# Fitting a minibinder to a helix-turn-helix protein

The site poses a problem of mixed chemistry: its helices display hydrophobic side chains among threonines and charged residues, so a binder has to cover nonpolar surface without leaving polar groups buried and unpaired. The target is a helix-turn-helix domain-containing protein from Limosilactobacillus, and the binder is a helical miniprotein of 71 residues.

Target sequence: MQAELKLSSELTNAIKIAITNATREAVNDLNKNNDKWPMYMNKGTAAKYLGISNNTLSEWISSDSVPFKKIGRSYRFNRNDLDKFMATK

Starting binder: SNEIKAIARLAIALFAKSGGDADLAARELERKLKASGMSDSDARQFAKTVRDHLKQNPLFRILRRLVKAAQ

Structure prediction before any mutation:
């Protein structure tokens, strides 16, 4: 880890921003071309979308750290909200 | 700059082509940067920086899942 030349902080920050933006664009493009992931998802589908266990998502819900709506006994997750949440974590 | 944005998009395209393998994508990025005239040391540093920030991006889990689902 030591001994590698360090890029300037300005260049490094520009790369970080560009990678984040390019990743967000790719997620948007793949979602447009894939109807497997609807805009509104139940808990099980949301866990699969996020790549986490159902138990982990339950923990996030209990700590109020993930965006959701509770309608009756059901949870609903907006895909765009989940994408924004993951981009800002 | 437009160059950094283009390289970032290339990195993501290589990541998708590799089936979600950020390390392979970085190696291919480094090769393409050298072929475009970048010095060996600069290309290696740039590709490493891109790989590290890609892996640290919280969207990485979602992107990798979507890439694998598209195969």
């Amino acid at each position: 880890m030591q001994a590698e030349l360090k890029l300037s902080s300005e260049l490094t920050n520009a790369i970080k921003i560009a990678i984040t933006n390019a990743t967000r664009e790719a997620v948007n493009d793949l979602n447009k071309n894939n109807d497997k992931w609807p805009m509104y998802m139940n808990k099980g589908t949301a866990a699969k979308y996020l790549g986490i266990s159902n138990n982990t998502l339950s923990e996030w819900i209990s700590s109020d750290s993930v965006p959701f709506k509770k309608i009756g006994r059901s949870y609903r997750f907006n895909r765009n909200d989940l994408d924004k949440f993951m981009a800002t974590k | 700059s437009n160059e950094i944005k283009a390289i970032a998009r290339l990195a993501i395209a290589l990541f998708a082509k590799s089936g979600g393998d950020a390390d392979l994508a970085a190696r291919e990025l480094e090769r393409k940067l050298k072929a475009s005239g970048m010095s060996d040391s600069d290309a290696r540093q740039f590709a490493k920086t891109v790989r590290d920030h890609l892996k640290q991006n919280p969207l990485f889990r979602i992107l990798r899942r979507l890439v694998k689902a598209a195969q």

All structures here, and every verdict on whether binding rises, falls or holds, are computed rather than measured. Each trial alters the parent, meaning the best design so far, and is compared with it.

## Trial 1: Ile12 to Val and Leu63 to Ile

Changing binder Ile12 to Val and Leu63 to Ile is predicted to be deleterious. In the parent, Ile12 on helix 1 rests against target Ala22, and Leu63 on helix 4 against target Thr23, Ala26 and Val27. The variant cannot be placed reliably and is dropped. Either the lost methyl group or the moved branch could spoil the fit.

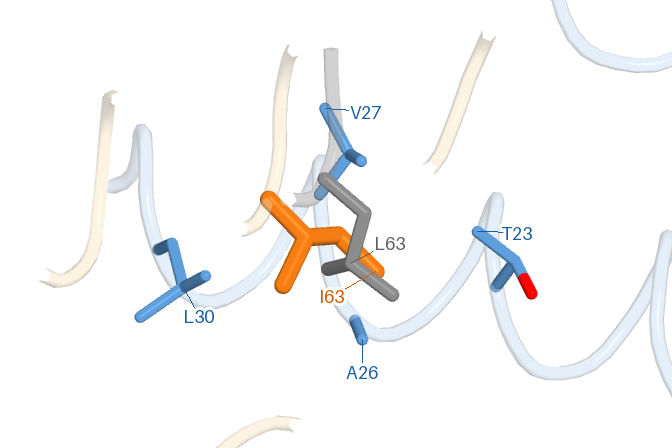
Leu63 to Ile, with the old side chain gray, the new one orange, and target Thr23, Ala26, Val27 and Leu30 blue. In every panel, a dashed line is a polar contact in that particular model; some don't hold up in repeat predictions, and the text doesn't count them.

## Trial 2: Ser18 to Val

Ser18 to Val ranks better and is carried forward. Neither side chain at this helix 1 position holds a contact with the target, and elsewhere binder Arg65 loses its packing against target Tyr49. The contacts do not explain the gain, which may arise within the binder's own fold.

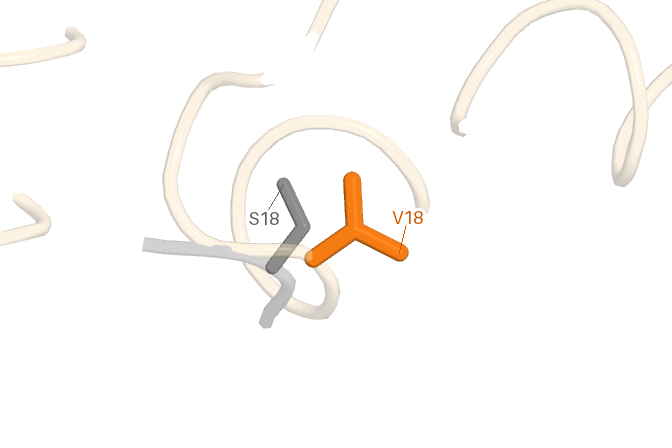
Ser18 to Val, with no target residue near enough to draw.

## Trial 3: Ile4 to Val

With Ile4 to Val, predicted binding is reduced, and the parent stays. Ile4, early in helix 1, lies against target Ala14 and Ile15. Valine offers less nonpolar surface, which may matter in this sequence background, but there is no dependable pose to inspect.

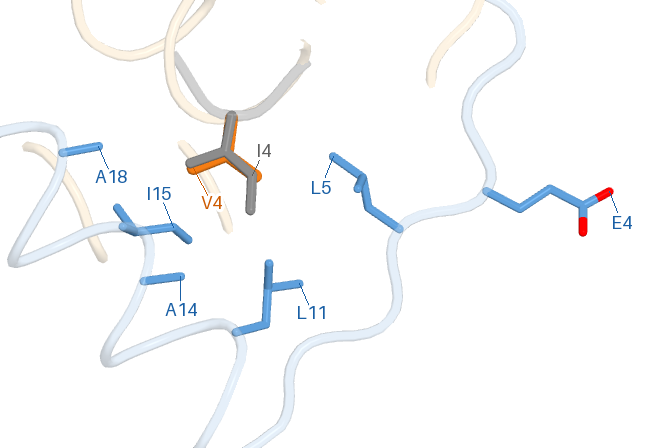
Ile4 to Val beside target Leu11, Ala14, Ile15 and Ala18.

## Trial 4: Leu66 to Asn

Leu66 to Asn ranks far worse and is discarded. The leucine, on helix 4, covers target Val27 and Leu30, while the variant has no convincing placement. Asparagine is similar in size, so the likely cost is setting a polar amide against side chains that cannot hydrogen-bond to it.

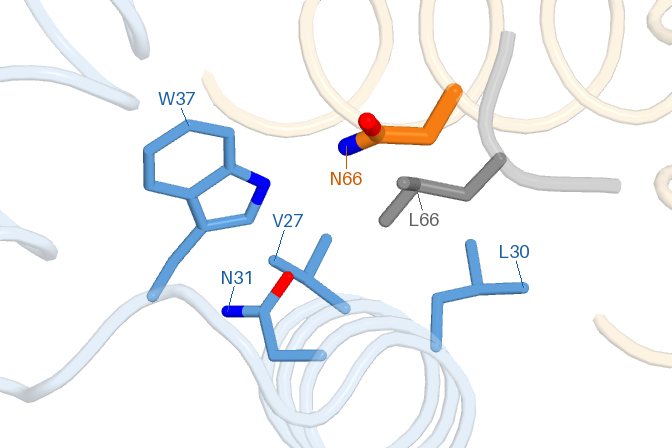
Leu66 to Asn among target Val27, Leu30, Asn31 and Trp37.

## Trial 5: Ile62 to Glu

Ile62 to Glu is predicted to be neutral and is not adopted. From helix 4, isoleucine contacts target Val27, Tyr49 and Met86, whereas glutamate keeps only Val27. The binder shifts: its His53 and Asn57 gain target Ile15 and Thr23, respectively, while its Pro58 loses target Met86 and its Leu59 loses target Thr23 and Asp83. This repositioning may accommodate the charge.

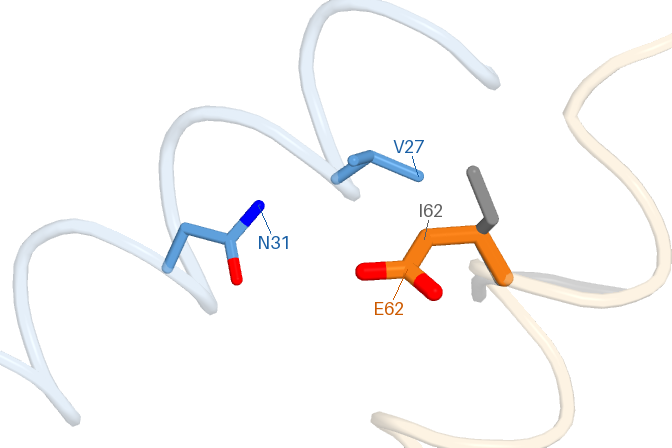
Ile62 to Glu near target Val27 and Asn31, with the old binder laid onto the new pose.

## Trial 6: His53 to Glu and Leu66 to Tyr

Combining His53 to Glu with Leu66 to Tyr is predicted to be strongly deleterious, so neither is kept. In the parent, His53 on helix 3 lies against target Lys16 and Ile19 and hydrogen-bonds to the Lys16 backbone and Thr20. Those bonds may be lost, and tyrosine may be too bulky for leucine's place on target Val27 and Leu30. No reliable pose emerges, and the effects cannot be separated.

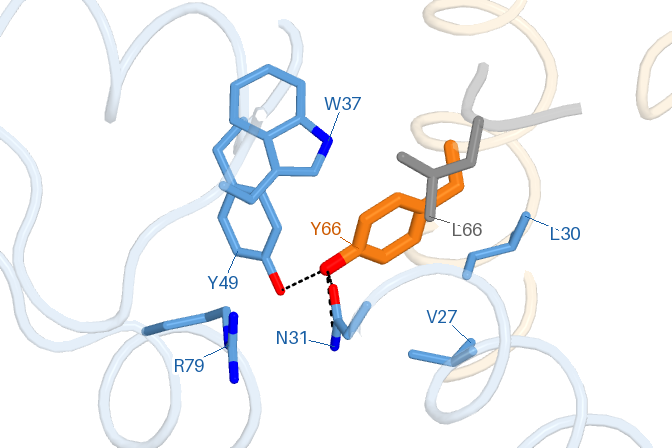
Leu66 to Tyr with target Val27, Leu30, Asn31, Trp37 and Tyr49.

## Trial 7: Ile4 to Val and Lys5 to Glu

The variant with Ile4 to Val and Lys5 to Glu is predicted to bind better and becomes the parent. Val4 retains target Ile15 but loses Ala14 in this model, and residue 5 only grazes target Ala18 before and after. Since Val4 alone ranks worse on the same parent, Glu5 appears to make the difference, by itself or together with valine. The contacts do not show how, though charge balance could contribute.

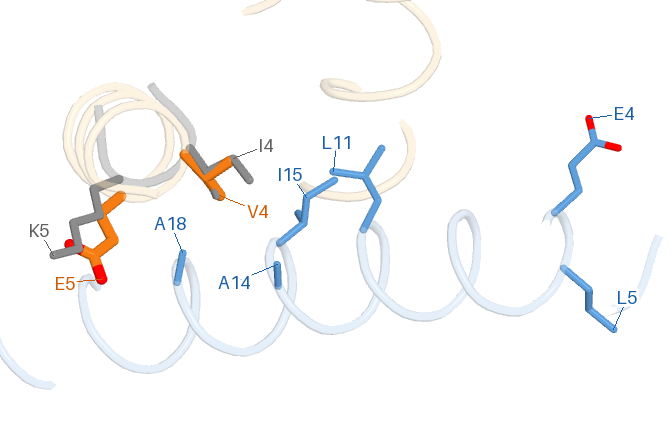
Ile4 to Val and Lys5 to Glu opposite target Leu11, Ala14, Ile15 and Ala18.

## Trial 8: Val67 to Ile

Val67 to Ile is predicted to be beneficial and is retained. Both side chains, near the end of helix 4, merely brush target Leu30. No new contact accounts for the result, but isoleucine's greater helix propensity might help.

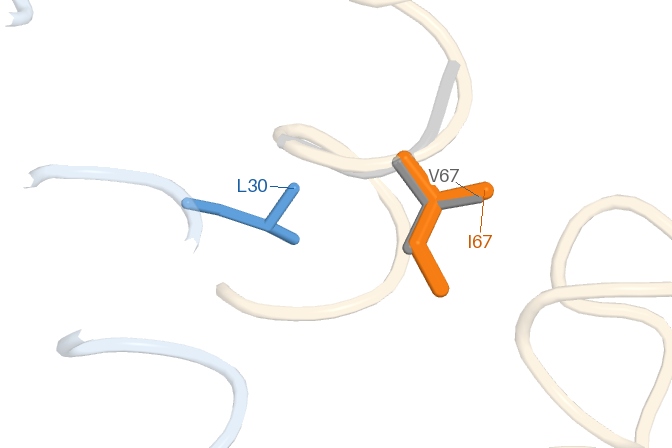
Val67 to Ile next to target Leu30.

## Trial 9: His53 to Thr and Arg65 to Tyr

With His53 to Thr and Arg65 to Tyr, the modelled interface deteriorates sharply, and the parent stands. His53 hydrogen-bonds to the target's Lys16 backbone and Thr20, and Arg65, on helix 4, to its Tyr49 backbone. Threonine may be too short and tyrosine too rigid to replace them, but the variant's placement is uncertain and neither can be singled out.

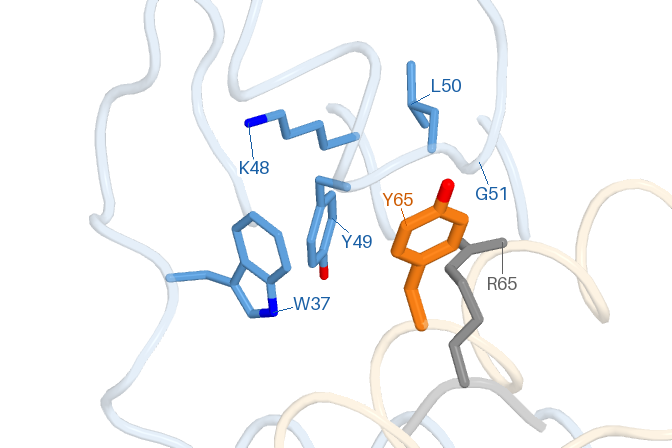
Arg65 to Tyr near target Trp37, Lys48, Tyr49, Leu50 and Gly51.

## Trial 10: Arg65 to Ser

The modelled interface improves with Arg65 to Ser, which joins the parent. Arginine hydrogen-bonds to the target Tyr49 backbone. Serine bonds to the backbones of both Lys48 and Tyr49, nestles against Trp37 and Tyr49, and bonds to Trp37 through its own backbone.

Nearby, binder Arg61 gains a hydrogen bond to the target Gly51 backbone, and binder Ile62 picks up target Val27 and Asp83, as binder Leu59 lets go of Asp83. The small side chain plausibly allows helix 4 to sit closer.

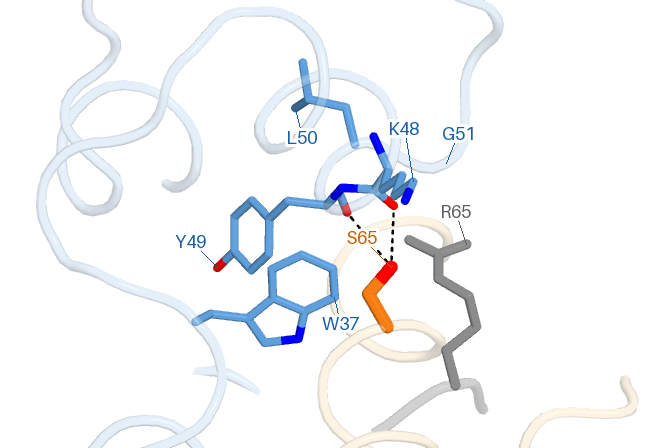
Arg65 to Ser with target Trp37, Lys48, Tyr49, Leu50 and Gly51.

## Trial 11: Leu63 to Ile

Leu63 to Ile, now alone, is predicted to bind far worse and is set aside. Leucine fits against target Thr23, Ala26 and Val27, whereas its isomer yields no trustworthy pose. Branching next to the backbone probably fits this surface poorly, and may also have contributed in trial 1.

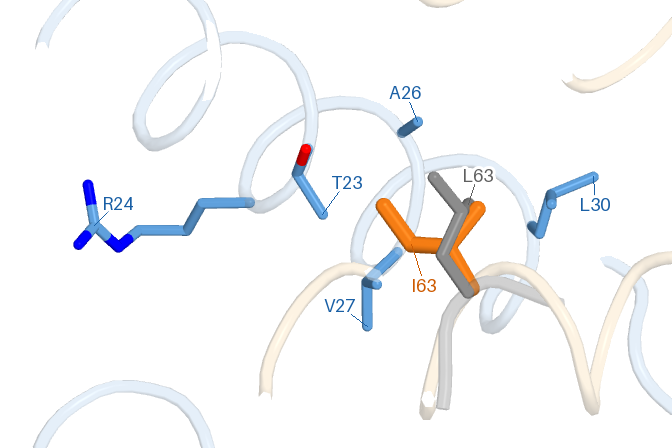
Leu63 to Ile, with the variant laid onto the parent's pose, near target Thr23, Ala26 and Val27.

## Trial 12: Ala69 to Glu

Ala69 to Glu ranks worse, so alanine remains. At the end of helix 4, alanine touches target Lys36, and glutamate reaches Trp37 in the same loop as well. No salt bridge to the lysine appears, so the carboxylate may lose water without compensation.

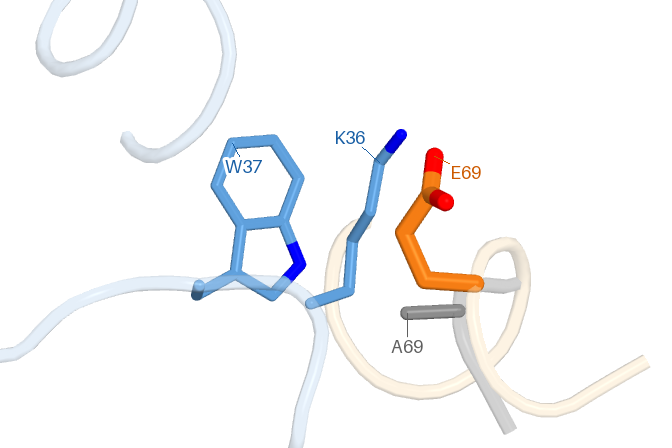
Ala69 to Glu beside target Lys36 and Trp37.

## Trial 13: Ile62 to Glu

On the present parent, Ile62 to Glu greatly reduces predicted binding and is rejected. Isoleucine now sits among target Val27, Tyr49, Leu50, Asp83 and Met86, and the variant finds no dependable pose. A carboxylate here would face nonpolar groups and another acid. The neutral result in trial 5 suggests that the earlier parent could adjust in a way this one cannot.

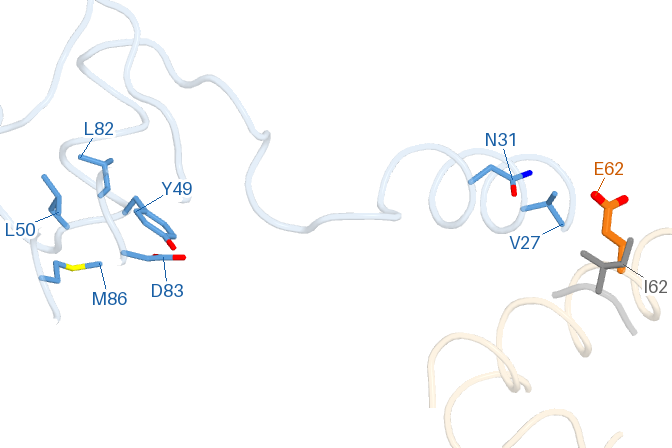
Ile62 to Glu among target Val27, Tyr49, Leu50, Asp83 and Met86.

## Trial 14: Val4 to Ile and His53 to Glu

Val4 to Ile with His53 to Glu leaves predicted binding essentially unchanged, and the parent is kept. Val4 touches target Ala14 and Ile15 in this parent, and isoleucine adds Leu11. Glu53 stays against target Lys16 and Ile19 but lacks histidine's hydrogen bonds, while binder Phe60 gains target Ile19 and Thr23. Added packing may offset the lost bonds.

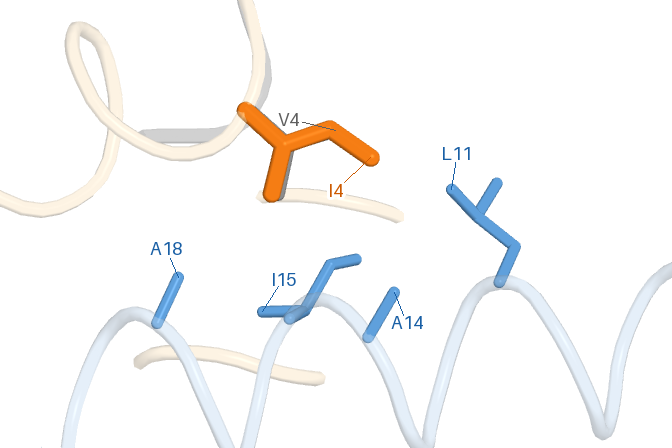
Val4 to Ile facing target Leu11, Ala14, Ile15 and Ala18.

## Trial 15: Ala8 to Phe

Ala8 to Phe is predicted to be highly deleterious and goes no further. Alanine, on helix 1, tucks against target Ala18 and Ile19, whereas phenylalanine meets Ile15 and Ile19. Binder Phe60 gains target Ile19 and Thr23, but binder Val4 loses target Ala14, Val50 loses target Ile19, and His53 loses its bond to the target Lys16 backbone. The ring seems to wedge a close fit open.

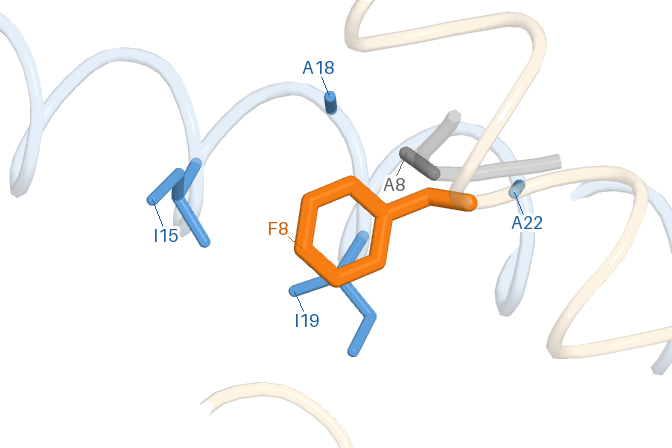
Ala8 to Phe with target Ile15, Ala18, Ile19 and Ala22.

## Trial 16: His53 to Asp and Leu63 to Met

Pairing His53 to Asp with Leu63 to Met ranks worse, leaving the parent in place. Asp53 still touches target Lys16 and Ile19 but makes none of histidine's hydrogen bonds. Met63 preserves the contacts with target Thr23, Ala26 and Val27. The cost could lie in the missing bonds, methionine's flexibility, or both.

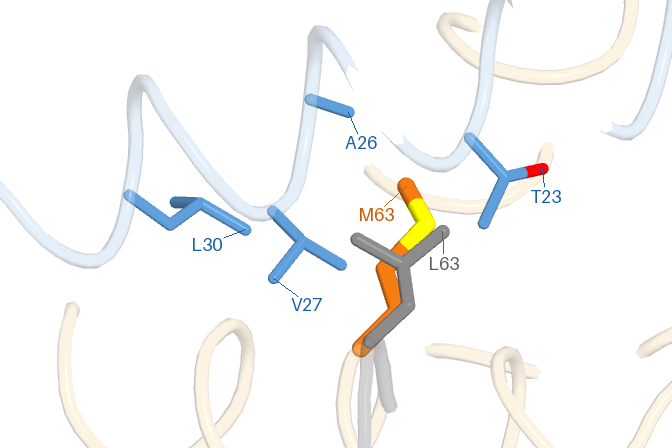
Leu63 to Met beside target Thr23, Ala26, Val27 and Leu30.

## The resulting design

The best design overall comes from trial 10 and carries Ile4 to Val, Lys5 to Glu, Ser18 to Val, Arg65 to Ser and Val67 to Ile. It ranks far better than the start, and its interface is predicted with confidence.

Final binder: SNEVEAIARLAIALFAKVGGDADLAARELERKLKASGMSDSDARQFAKTVRDHLKQNPLFRILRSLIKAAQ

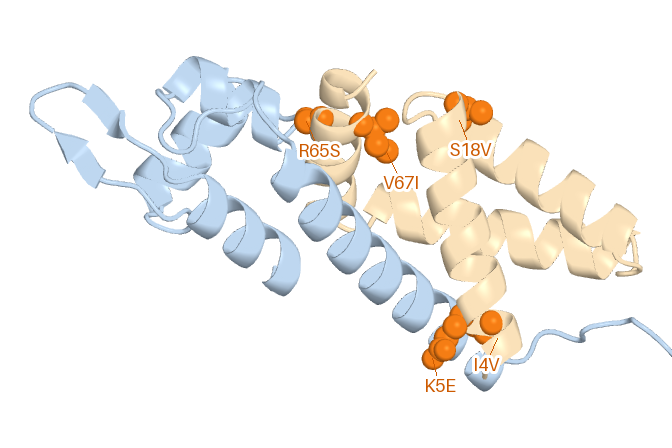
The final complex, with the target pale blue, the binder pale orange, and side chains that differ from the start as orange spheres.

## What this target wants from a binder

The predictions favor closely fitted hydrophobic side chains on binder helix 4: Ile62, Leu63 and Leu66 around target Val27, with the unvaried Pro58 and Leu59 covering target Met86. At the edge, they favor a small hydrogen-bonding Ser65 by target Trp37 and Tyr49, and alanine over glutamate at 69.

Along target Ala14 to Ala22, they favor a small Ala8 flanked by aliphatic residues at 4 and 12, where the choice of valine or isoleucine at 4 appears to depend on context. Binder Arg9, never varied, forms a salt bridge with target Glu25. Helix 3 covers target Ile15 and Ile19, and its His53 adds hydrogen bonds, although Glu53 is tolerated alongside Ile4. Binder Glu5, Val18 and Ile67 are favored despite little or no target contact.

The predictions argue against bulk at 8, isoleucine's branching at 63, a polar amide at 66, and a negative charge at 62 once that position is closely enclosed.